Substitutions in a nanobody against a DUF2470 protein

How can one binder suit both a helix crowded with acidic side chains and neighboring strands that mix hydrophobic and charged ones? Charged groups give up water reluctantly unless they find partners, while hydrophobic groups need a close fit. This is the problem posed by a site on the target, a DUF2470 domain-containing protein from a Gammaproteobacteria bacterium.

Target sequence: MKKLSEDDKDGIIEHMNSDHPDAVLLYLRHYAKLPLSESGVIVDVEENEIKVKATIRNKNSGELKNAMVVIPLIRRVETIKEAEHVMVEMFLAAKKALEV

Starting nanobody (VHH) sequence: QVQLQESGGGSVQAGGSLRLSCVASGSIRRIILSDWYRQAPGKQRELVAGIASSRHTNYGDFVKGRFTISRDNAKNTVYLQMDSLKPEDTAVYYCAAFVRTGSAPRVYYWGHGTQVTVSS

Predicted starting complex, target first:
């Protein structure tokens, strides 16, 4: 059974943060139920979840705050290709759910 | 192990400028994200700026274009250029970073902080 190496995880992190910051934002808004998220950076990837440093506007005070948010993947991934497929699937589902 | 060391703090009159540096040392394989935080007496620590390895940046609302974060990967250094300083910017400024060492997972490290004092 293949497993993601830490170098593989770094590559996924770099790709998503560099090329798909819009997807990271939608993961926060849809899967983490944080509709006031304004940005996010993936800081860790595991086979069943990602960890995102999120910037979220406080509903009451209007101030920005930061939180470490864990977002479960919809399926366990063990290769870079599986991770790419799952992350694309999650992005498209979040776009549809949020009507964007 | 990783150590983060801030420098460039000090005293300046309102309207002045300071440039903070944060050097990461140790067995660094990759820095995923670098942040500057600040904490004034009696207040909660708040994000000033962050920059990812992808070069995407984010800033706290109070920055309003006055500060610029940048990174020099060759030197494992992150900078905070602080212009148009106000007395409200008086705080201890902390560097923080998600760092990978060797084959180990990513760990978030904190520096010791550097004092910035802005007098009117």
């Amino acid at each position: 059974m293949k497993k993601l190496s830490e170098d593989d995880k770094d590559g996924i992190i770099e790709h998503m943060n560099s090329d798909h910051p819009d997807a990271v934002l939608l993961y926060l808004r849809h899967y983490a139920k944080l509709p006031l998220s304004e940005s996010g950076v993936i800081v860790d990837v595991e086979e069943n979840e990602i960890k995102v440093k999120a910037t979220i506007r406080n509903k009451n005070s209007g101030e920005l705050k930061n939180a470490m948010v864990v977002i479960p993947l919809i399926r366990r991934v063990e290769t870079i290709k599986e991770a790419e497929h799952v992350m694309v699937e999650m992005f498209l589902a979040a776009k549809k759910a949020l009507e964007v | 192990q990783v150590q983060l060391q801030e420098s460039g703090g000090g005293s300046v009159q309102a309207g002045g400028s300071l440039r903070l540096s944060c050097v990461a040392s140790g067995s660094i394989r990759r820095i995923i994200l670098s942040d500057w935080y600040r904490q004034a007496p009696g207040k909660q620590r708040e994000l000033v700026a962050g920059i990812a390895s992808s070069r995407h940046t984010n800033y706290g609302d109070f920055v309003k274009g006055r500060f610029t974060i940048s990174r020099d990967n060759a030197k494992n250094t992150v900078y905070l250029q602080m212009d148009s300083l106000k007395p409200e910017d008086t705080a201890v400024y902390y560097c923080a970073a998600f760092v990978r060492t060797g084959s180990a997972p990513r760990v978030y490290y904190w520096g010791h902080g550097t004092q910035v004092t802005v007098s009117s």

Structures and effects alike come from computed predictions of the interface, not from measurement. Numbering runs sequentially along each chain and follows no antibody scheme. Each step alters the best design so far, called the template, and is compared with it.

Step 1. What do arginine 29 to methionine, phenylalanine 98 to isoleucine and tyrosine 108 to glycine together do to predicted affinity?

Result: They reduce it, so the starting design remains the template. Met29 gives up a salt bridge with target Asp7, Ile98 reaches target Val43 but no longer Met68, and Gly108 loses a faint contact with target Lys53. The binder's Tyr37 also loses its hydrogen bond to that lysine. No single substitution can be blamed.

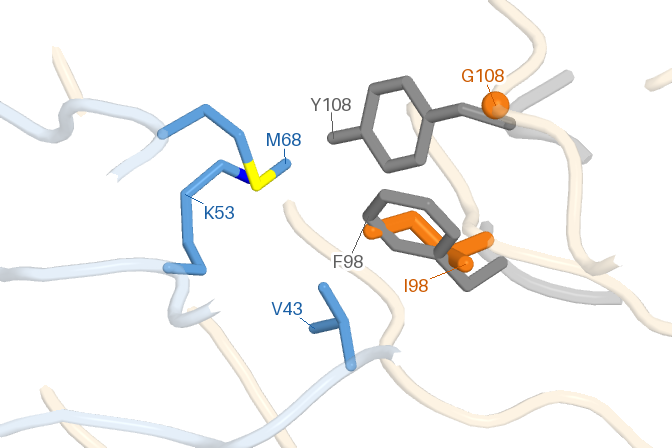
Phenylalanine 98 to isoleucine and tyrosine 108 to glycine, with old side chains gray, new ones orange, and target Val43, Lys53 and Met68 blue. In every panel, a dashed line is a polar contact in that particular model; the text counts only contacts that most of the models share.

Step 2. Is the nanobody predicted to bind better with phenylalanine 98 to tyrosine?

Result: No, about the same, and the template stays. Either ring at this CDR3 position rests against target Val43 and Met68, so the added hydroxyl appears tolerated but unhelpful.

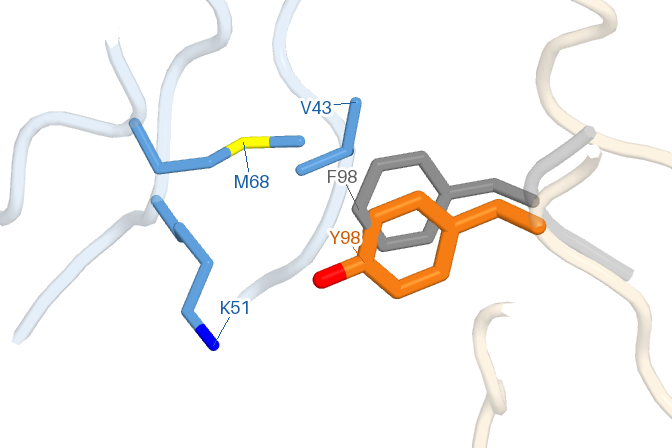
Phenylalanine 98 to tyrosine, with target Val43, Lys51 and Met68.

Step 3. Would swapping the template for the isoleucine 32 to tyrosine variant improve modelled binding?

Result: No, a large setback. Ile32, in CDR1, only grazes target Asp10, Ile13, Ile42 and Val43. Tyrosine presses against the first two and hydrogen bonds to the aspartate, while the binder's Tyr37 switches its hydrogen bond from target Lys53 to Asn66. The ring may be too bulky where helix meets strand, despite its added contacts.

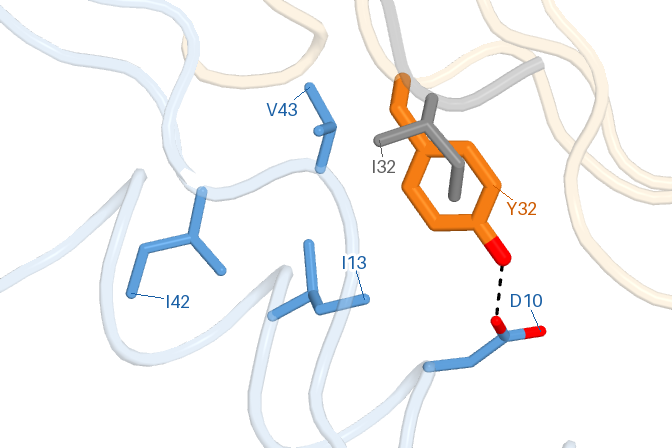
Isoleucine 32 to tyrosine, with target Asp10, Ile13, Ile42 and Val43.

Step 4. Is the arginine 29 to alanine variant expected to bind more tightly than the template?

Result: No, predicted binding is essentially unchanged, and arginine stays. Its salt bridge from CDR1 to target Asp7 disappears, while the binder's Ile32 settles against target Val43. This bridge seems dispensable, perhaps because the binder's Arg100 also pairs with that aspartate.

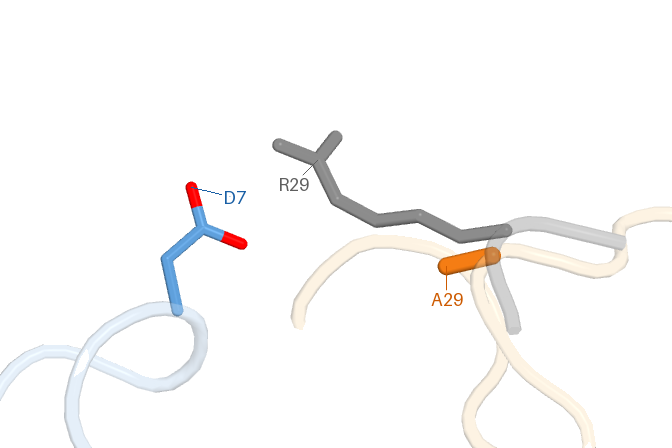
Arginine 29 to alanine, with target Asp7.

Step 5. In which direction does tyrosine 108 to proline push predicted binding?

Result: Downward. The position itself loses only a glancing contact with target Lys53. Elsewhere, the binder's Arg30 yields its salt bridge with target Asp10 to neighboring Arg29, and the binder's Tyr37 loses its hydrogen bond. Proline restricts the backbone and may disturb the interface indirectly from its place in CDR3.

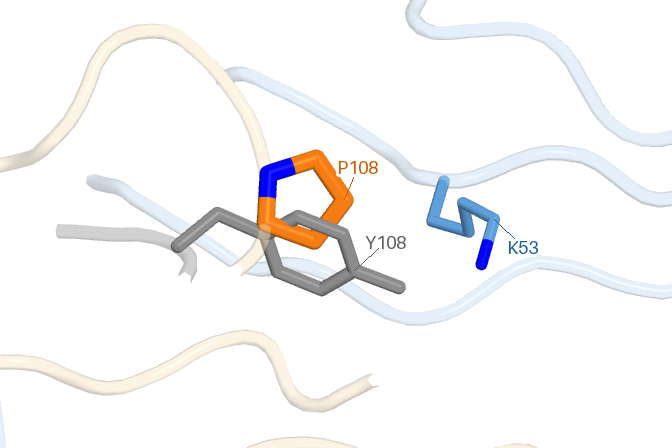
Tyrosine 108 to proline, with target Lys53.

Step 6. What does serine 54 to threonine do to computed affinity?

Result: It leaves it about where it is, and serine stays. Both small side chains lie against target Asn17 and Ser18 from CDR2. The binder's Tyr37 and Asn58 lose hydrogen bonds and its Pro105 meets target Glu6, with little net effect.

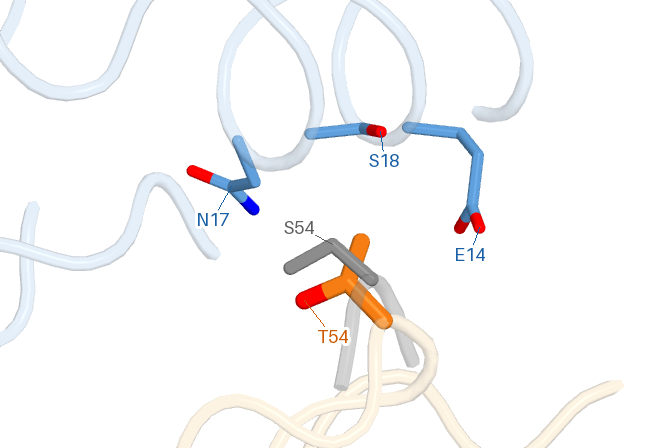
Serine 54 to threonine, with target Glu14, Asn17 and Ser18.

Step 7. Is the nanobody predicted to bind better with leucine 33 to valine, glycine 102 to leucine and alanine 104 to glycine?

Result: Yes, better, and all three enter the template. Val33, in CDR1, keeps leucine's contact with target Lys53 and adds target Val41. The binder's Ile32 and Asp35 now nestle against target Val43 and Lys53 respectively, and its Tyr37 hydrogen bonds to target Asn66 instead of Lys53. In CDR3, position 102 has no lasting contact and position 104 only brushes target Glu6, before and after. The shorter valine may seat CDR1 more snugly on the strands, but its contribution is not isolated.

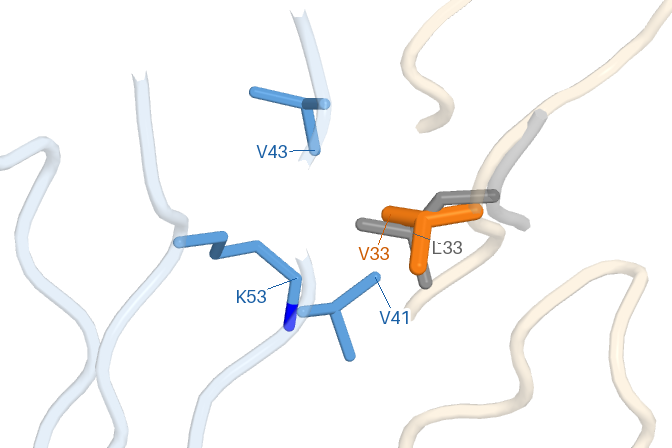
Leucine 33 to valine, with target Val41, Val43 and Lys53.

Step 8. Would adding phenylalanine 98 to tyrosine to this new template improve modelled binding?

Result: No, it is a lateral change and is not kept. As in step 2, both rings cover target Val43 and Met68, suggesting that this hydrophobic patch accepts either.

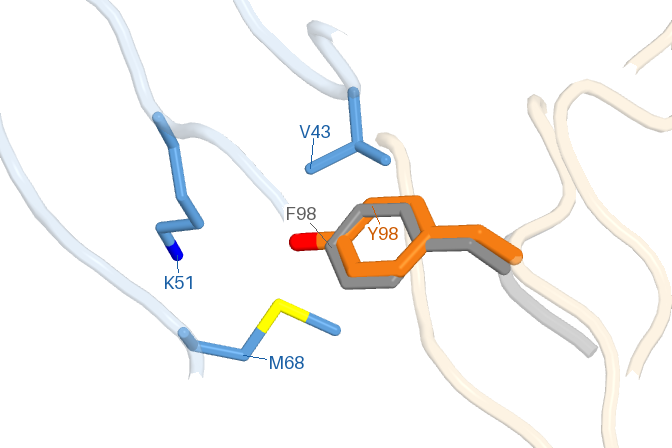
Phenylalanine 98 to tyrosine, with target Val43, Lys51 and Met68.

Step 9. Is the valine 33 to arginine variant expected to bind more tightly than the template?

Result: No; predicted binding is far weaker. Arginine leaves target Val41 and Lys53 for the helix, forming a salt bridge with target Glu14 and a hydrogen bond to target Ser18. The binder shifts, and its Ile32 and Asp35 lose their close fit on the strands. A long, charged side chain apparently costs more here than its new bonds repay.

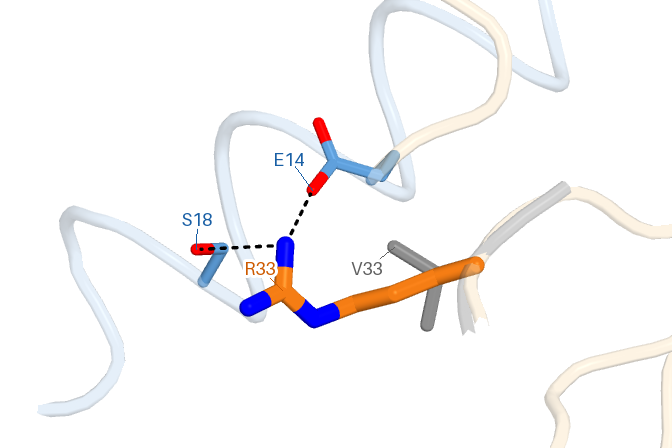
Valine 33 to arginine, with target Glu14 and Ser18 and the old binder laid onto the new pose.

Step 10. In which direction does isoleucine 32 to tyrosine push predicted binding in the current template?

Result: Sharply downward. Tyrosine again hydrogen bonds to target Asp10 and leans on target Ile13, giving up isoleucine's contact with target Val43. The same outcome in two backgrounds suggests that this position needs a more compact, nonpolar side chain.

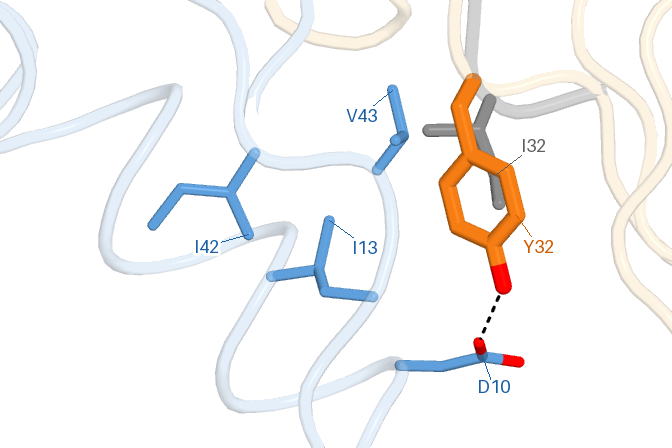
Isoleucine 32 to tyrosine, with target Asp10, Ile13, Ile42 and Val43.

Step 11. What does valine 33 to threonine do to computed affinity?

Result: It leaves it essentially alone, and valine stays. Threonine has nearly the same branched shape and keeps the contacts with target Val41 and Lys53. Shape seems to matter more here than strict hydrophobicity.

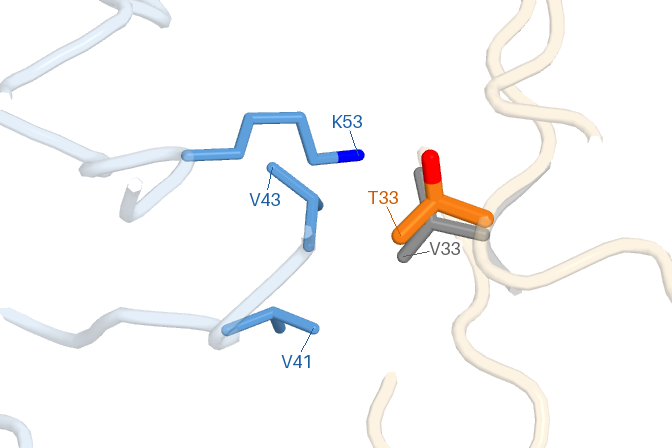
Valine 33 to threonine, with target Val41, Val43 and Lys53.

Step 12. Is the nanobody predicted to bind better with aspartate 35 to tyrosine, serine 54 to asparagine and arginine 106 to lysine?

Result: No, far worse. The variant cannot be placed reliably on the target, so its contacts are unknown. In the template, Asp35 pairs with target Lys53, Ser54 sits against the helix, and Arg106 forms salt bridges with target Glu6, Asp10 and Asp44. Tyrosine removes a charge, asparagine adds bulk and lysine offers fewer hydrogen bond donors, so any of them could contribute.

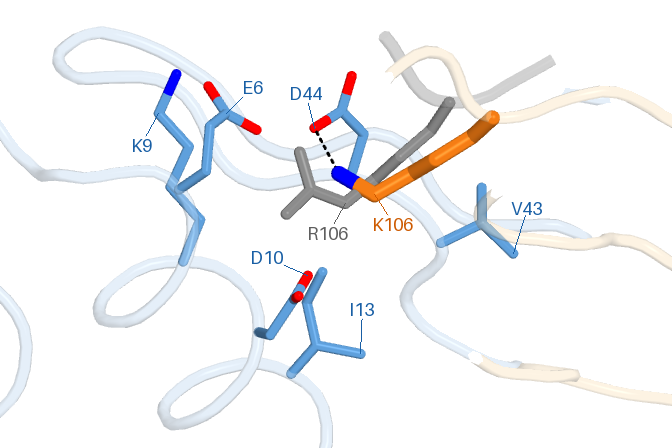
Arginine 106 to lysine, with target Glu6, Lys9, Asp10, Ile13, Val43 and Asp44.

Step 13. Would swapping the template for the arginine 100 to lysine variant improve modelled binding?

Result: No, a setback. Arg100, in CDR3, forms salt bridges with target Asp7 and Asp10, whereas lysine merely lies against target Glu6. The binder's Arg106 also loses its hydrogen bond to that glutamate's backbone. Since charge is conserved, arginine's reach and broad guanidinium group probably matter.

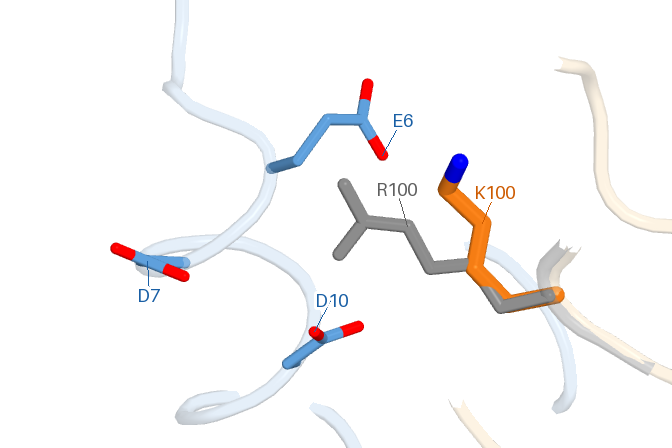
Arginine 100 to lysine, with target Glu6, Asp7 and Asp10.

Step 14. In which direction do aspartate 35 to glycine, serine 54 to glycine and arginine 100 to lysine push predicted binding?

Result: Steeply downward, and no dependable arrangement of the complex emerges. Lys100 alone costs less in step 13, so the glycines probably add harm, perhaps by removing the salt bridge to target Lys53 or the fit against target Asn17 and Ser18.

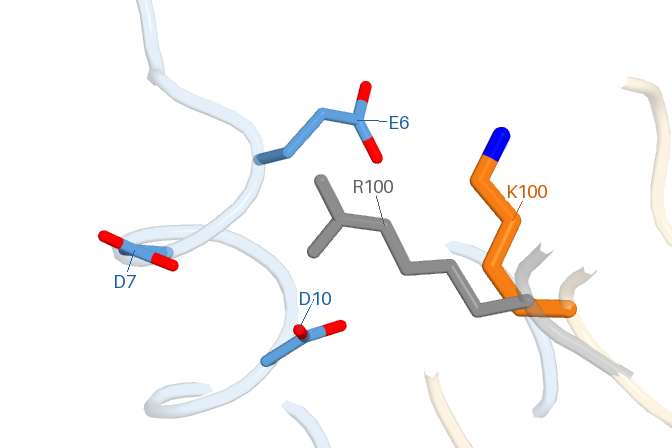
Arginine 100 to lysine, with target Glu6, Asp7 and Asp10.

Step 15. What does arginine 100 to tyrosine do to computed affinity?

Result: It greatly reduces it. Tyrosine still contacts target Glu6 and Asp10 and hydrogen bonds to the glutamate's side chain and backbone, but the salt bridges with target Asp7 and Asp10 vanish. A neutral ring seems a poor replacement for positive charge at this acidic patch.

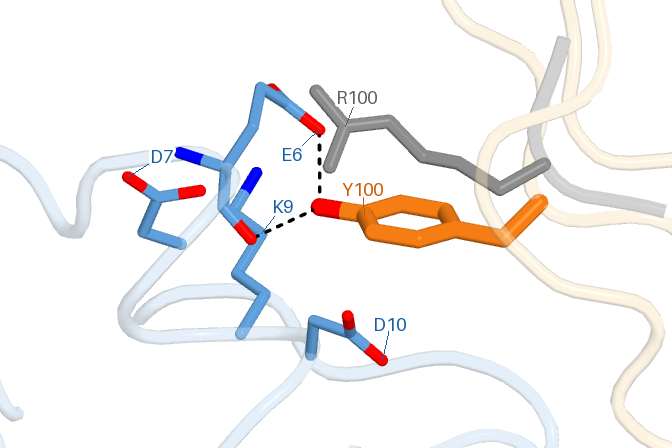
Arginine 100 to tyrosine, with target Glu6, Asp7, Lys9 and Asp10.

Step 16. Is the nanobody predicted to bind better with proline 105 to threonine?

Result: Yes, better, and Thr105 joins the template. Neither residue touches the target consistently, and the binder's Tyr37 and Arg106 ease away from target Asn66 and Ile13 respectively. The contacts do not explain the gain, though removing proline may let CDR3 adopt a more favorable shape.

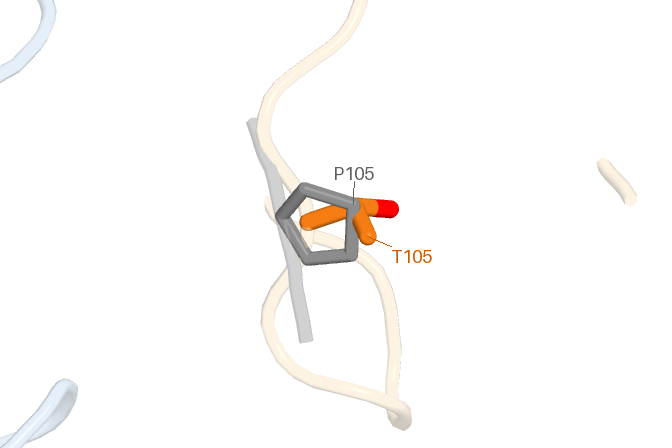
Proline 105 to threonine, with no target residue near enough to be drawn.

Step 17. Would a variant with arginine 30 to lysine, serine 54 to glutamine and arginine 100 to lysine improve on the template's modelled binding?

Result: No, a large setback. Lys30 loses the salt bridge with target Asp10, and Gln54 leaves target Asn17 and Ser18. Lys100 pairs with target Glu6 and Asp10 but not Asp7. The binder's Arg29, Ser53 and Arg106 also lose polar bonds to the helix. The grip there seems broadly loosened, though the blame cannot be apportioned.

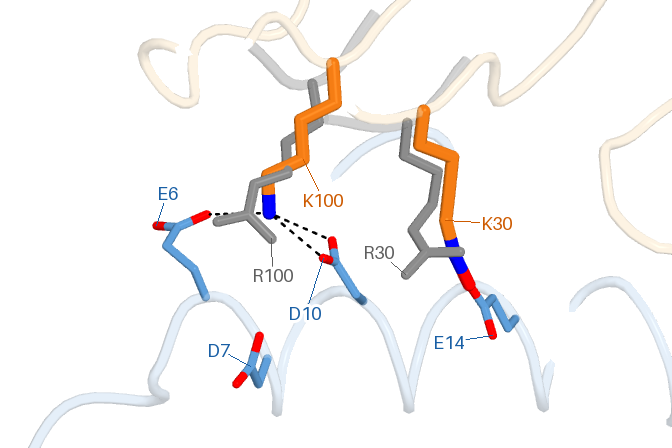
Arginine 100 to lysine and arginine 30 to lysine, with target Glu6, Asp7, Asp10 and Glu14.

Step 18. Is the tyrosine 108 to glutamate variant expected to bind more tightly than the template?

Result: Yes, it is predicted to bind more tightly, and it becomes the template. Tyrosine only skims target Met68, and glutamate finds no lasting partner. The binder's Arg30 moves from target Asp10 to Glu14, losing its salt bridge, while its Arg100 gains contact with that aspartate. Its Ser54 leaves target Asn17, and its Arg106 nears the like charge of target Lys9. These mixed changes offer no clear explanation.

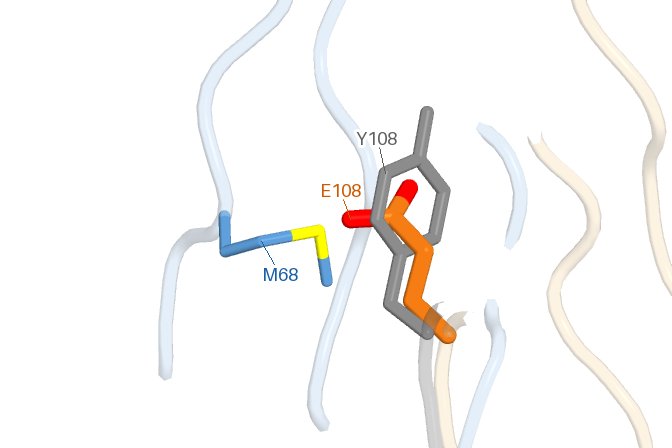
Tyrosine 108 to glutamate, with target Met68.

The best design overall carries leucine 33 to valine, glycine 102 to leucine, alanine 104 to glycine, proline 105 to threonine and tyrosine 108 to glutamate. Its predicted binding is far better than the starting design's, and its interface is modelled with confidence.

Final sequence: QVQLQESGGGSVQAGGSLRLSCVASGSIRRIIVSDWYRQAPGKQRELVAGIASSRHTNYGDFVKGRFTISRDNAKNTVYLQMDSLKPEDTAVYYCAAFVRTLSGTRVEYWGHGTQVTVSS

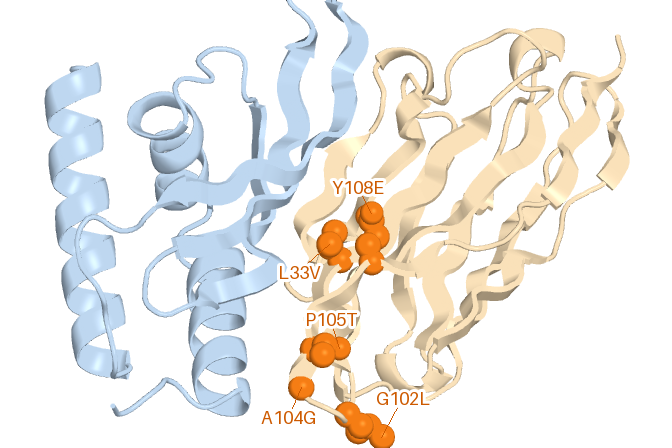
The whole final complex, with the target pale blue, the binder pale orange and the side chains that differ from the start as orange spheres.

What, then, does this target want? At its acidic helix, the predictions favor arginine. The binder's Arg100 pairs with target Asp7 and Asp10, and neither lysine nor tyrosine matches it. The binder's Arg106 links target Glu6, Asp10 and Asp44, although it is never tested alone.

On the strands, the predictions favor a close fit: isoleucine at binder position 32 against target Val43, valine or threonine at 33 against target Val41 and Lys53, and phenylalanine or tyrosine at 98 over target Val43 and Met68. Around these, the binder keeps polar bonds from Asp35, Tyr37, Ser53, Asn58 and Asp61, and a small side chain at 54. They also favor Thr105 and Glu108 in the binder, although neither makes steady contact.

The predictions argue against tyrosine at binder position 32, arginine at 33, proline at 108 and replacing Arg100. Several of these make new bonds yet fare worse, so an added contact alone is no evidence of a better design.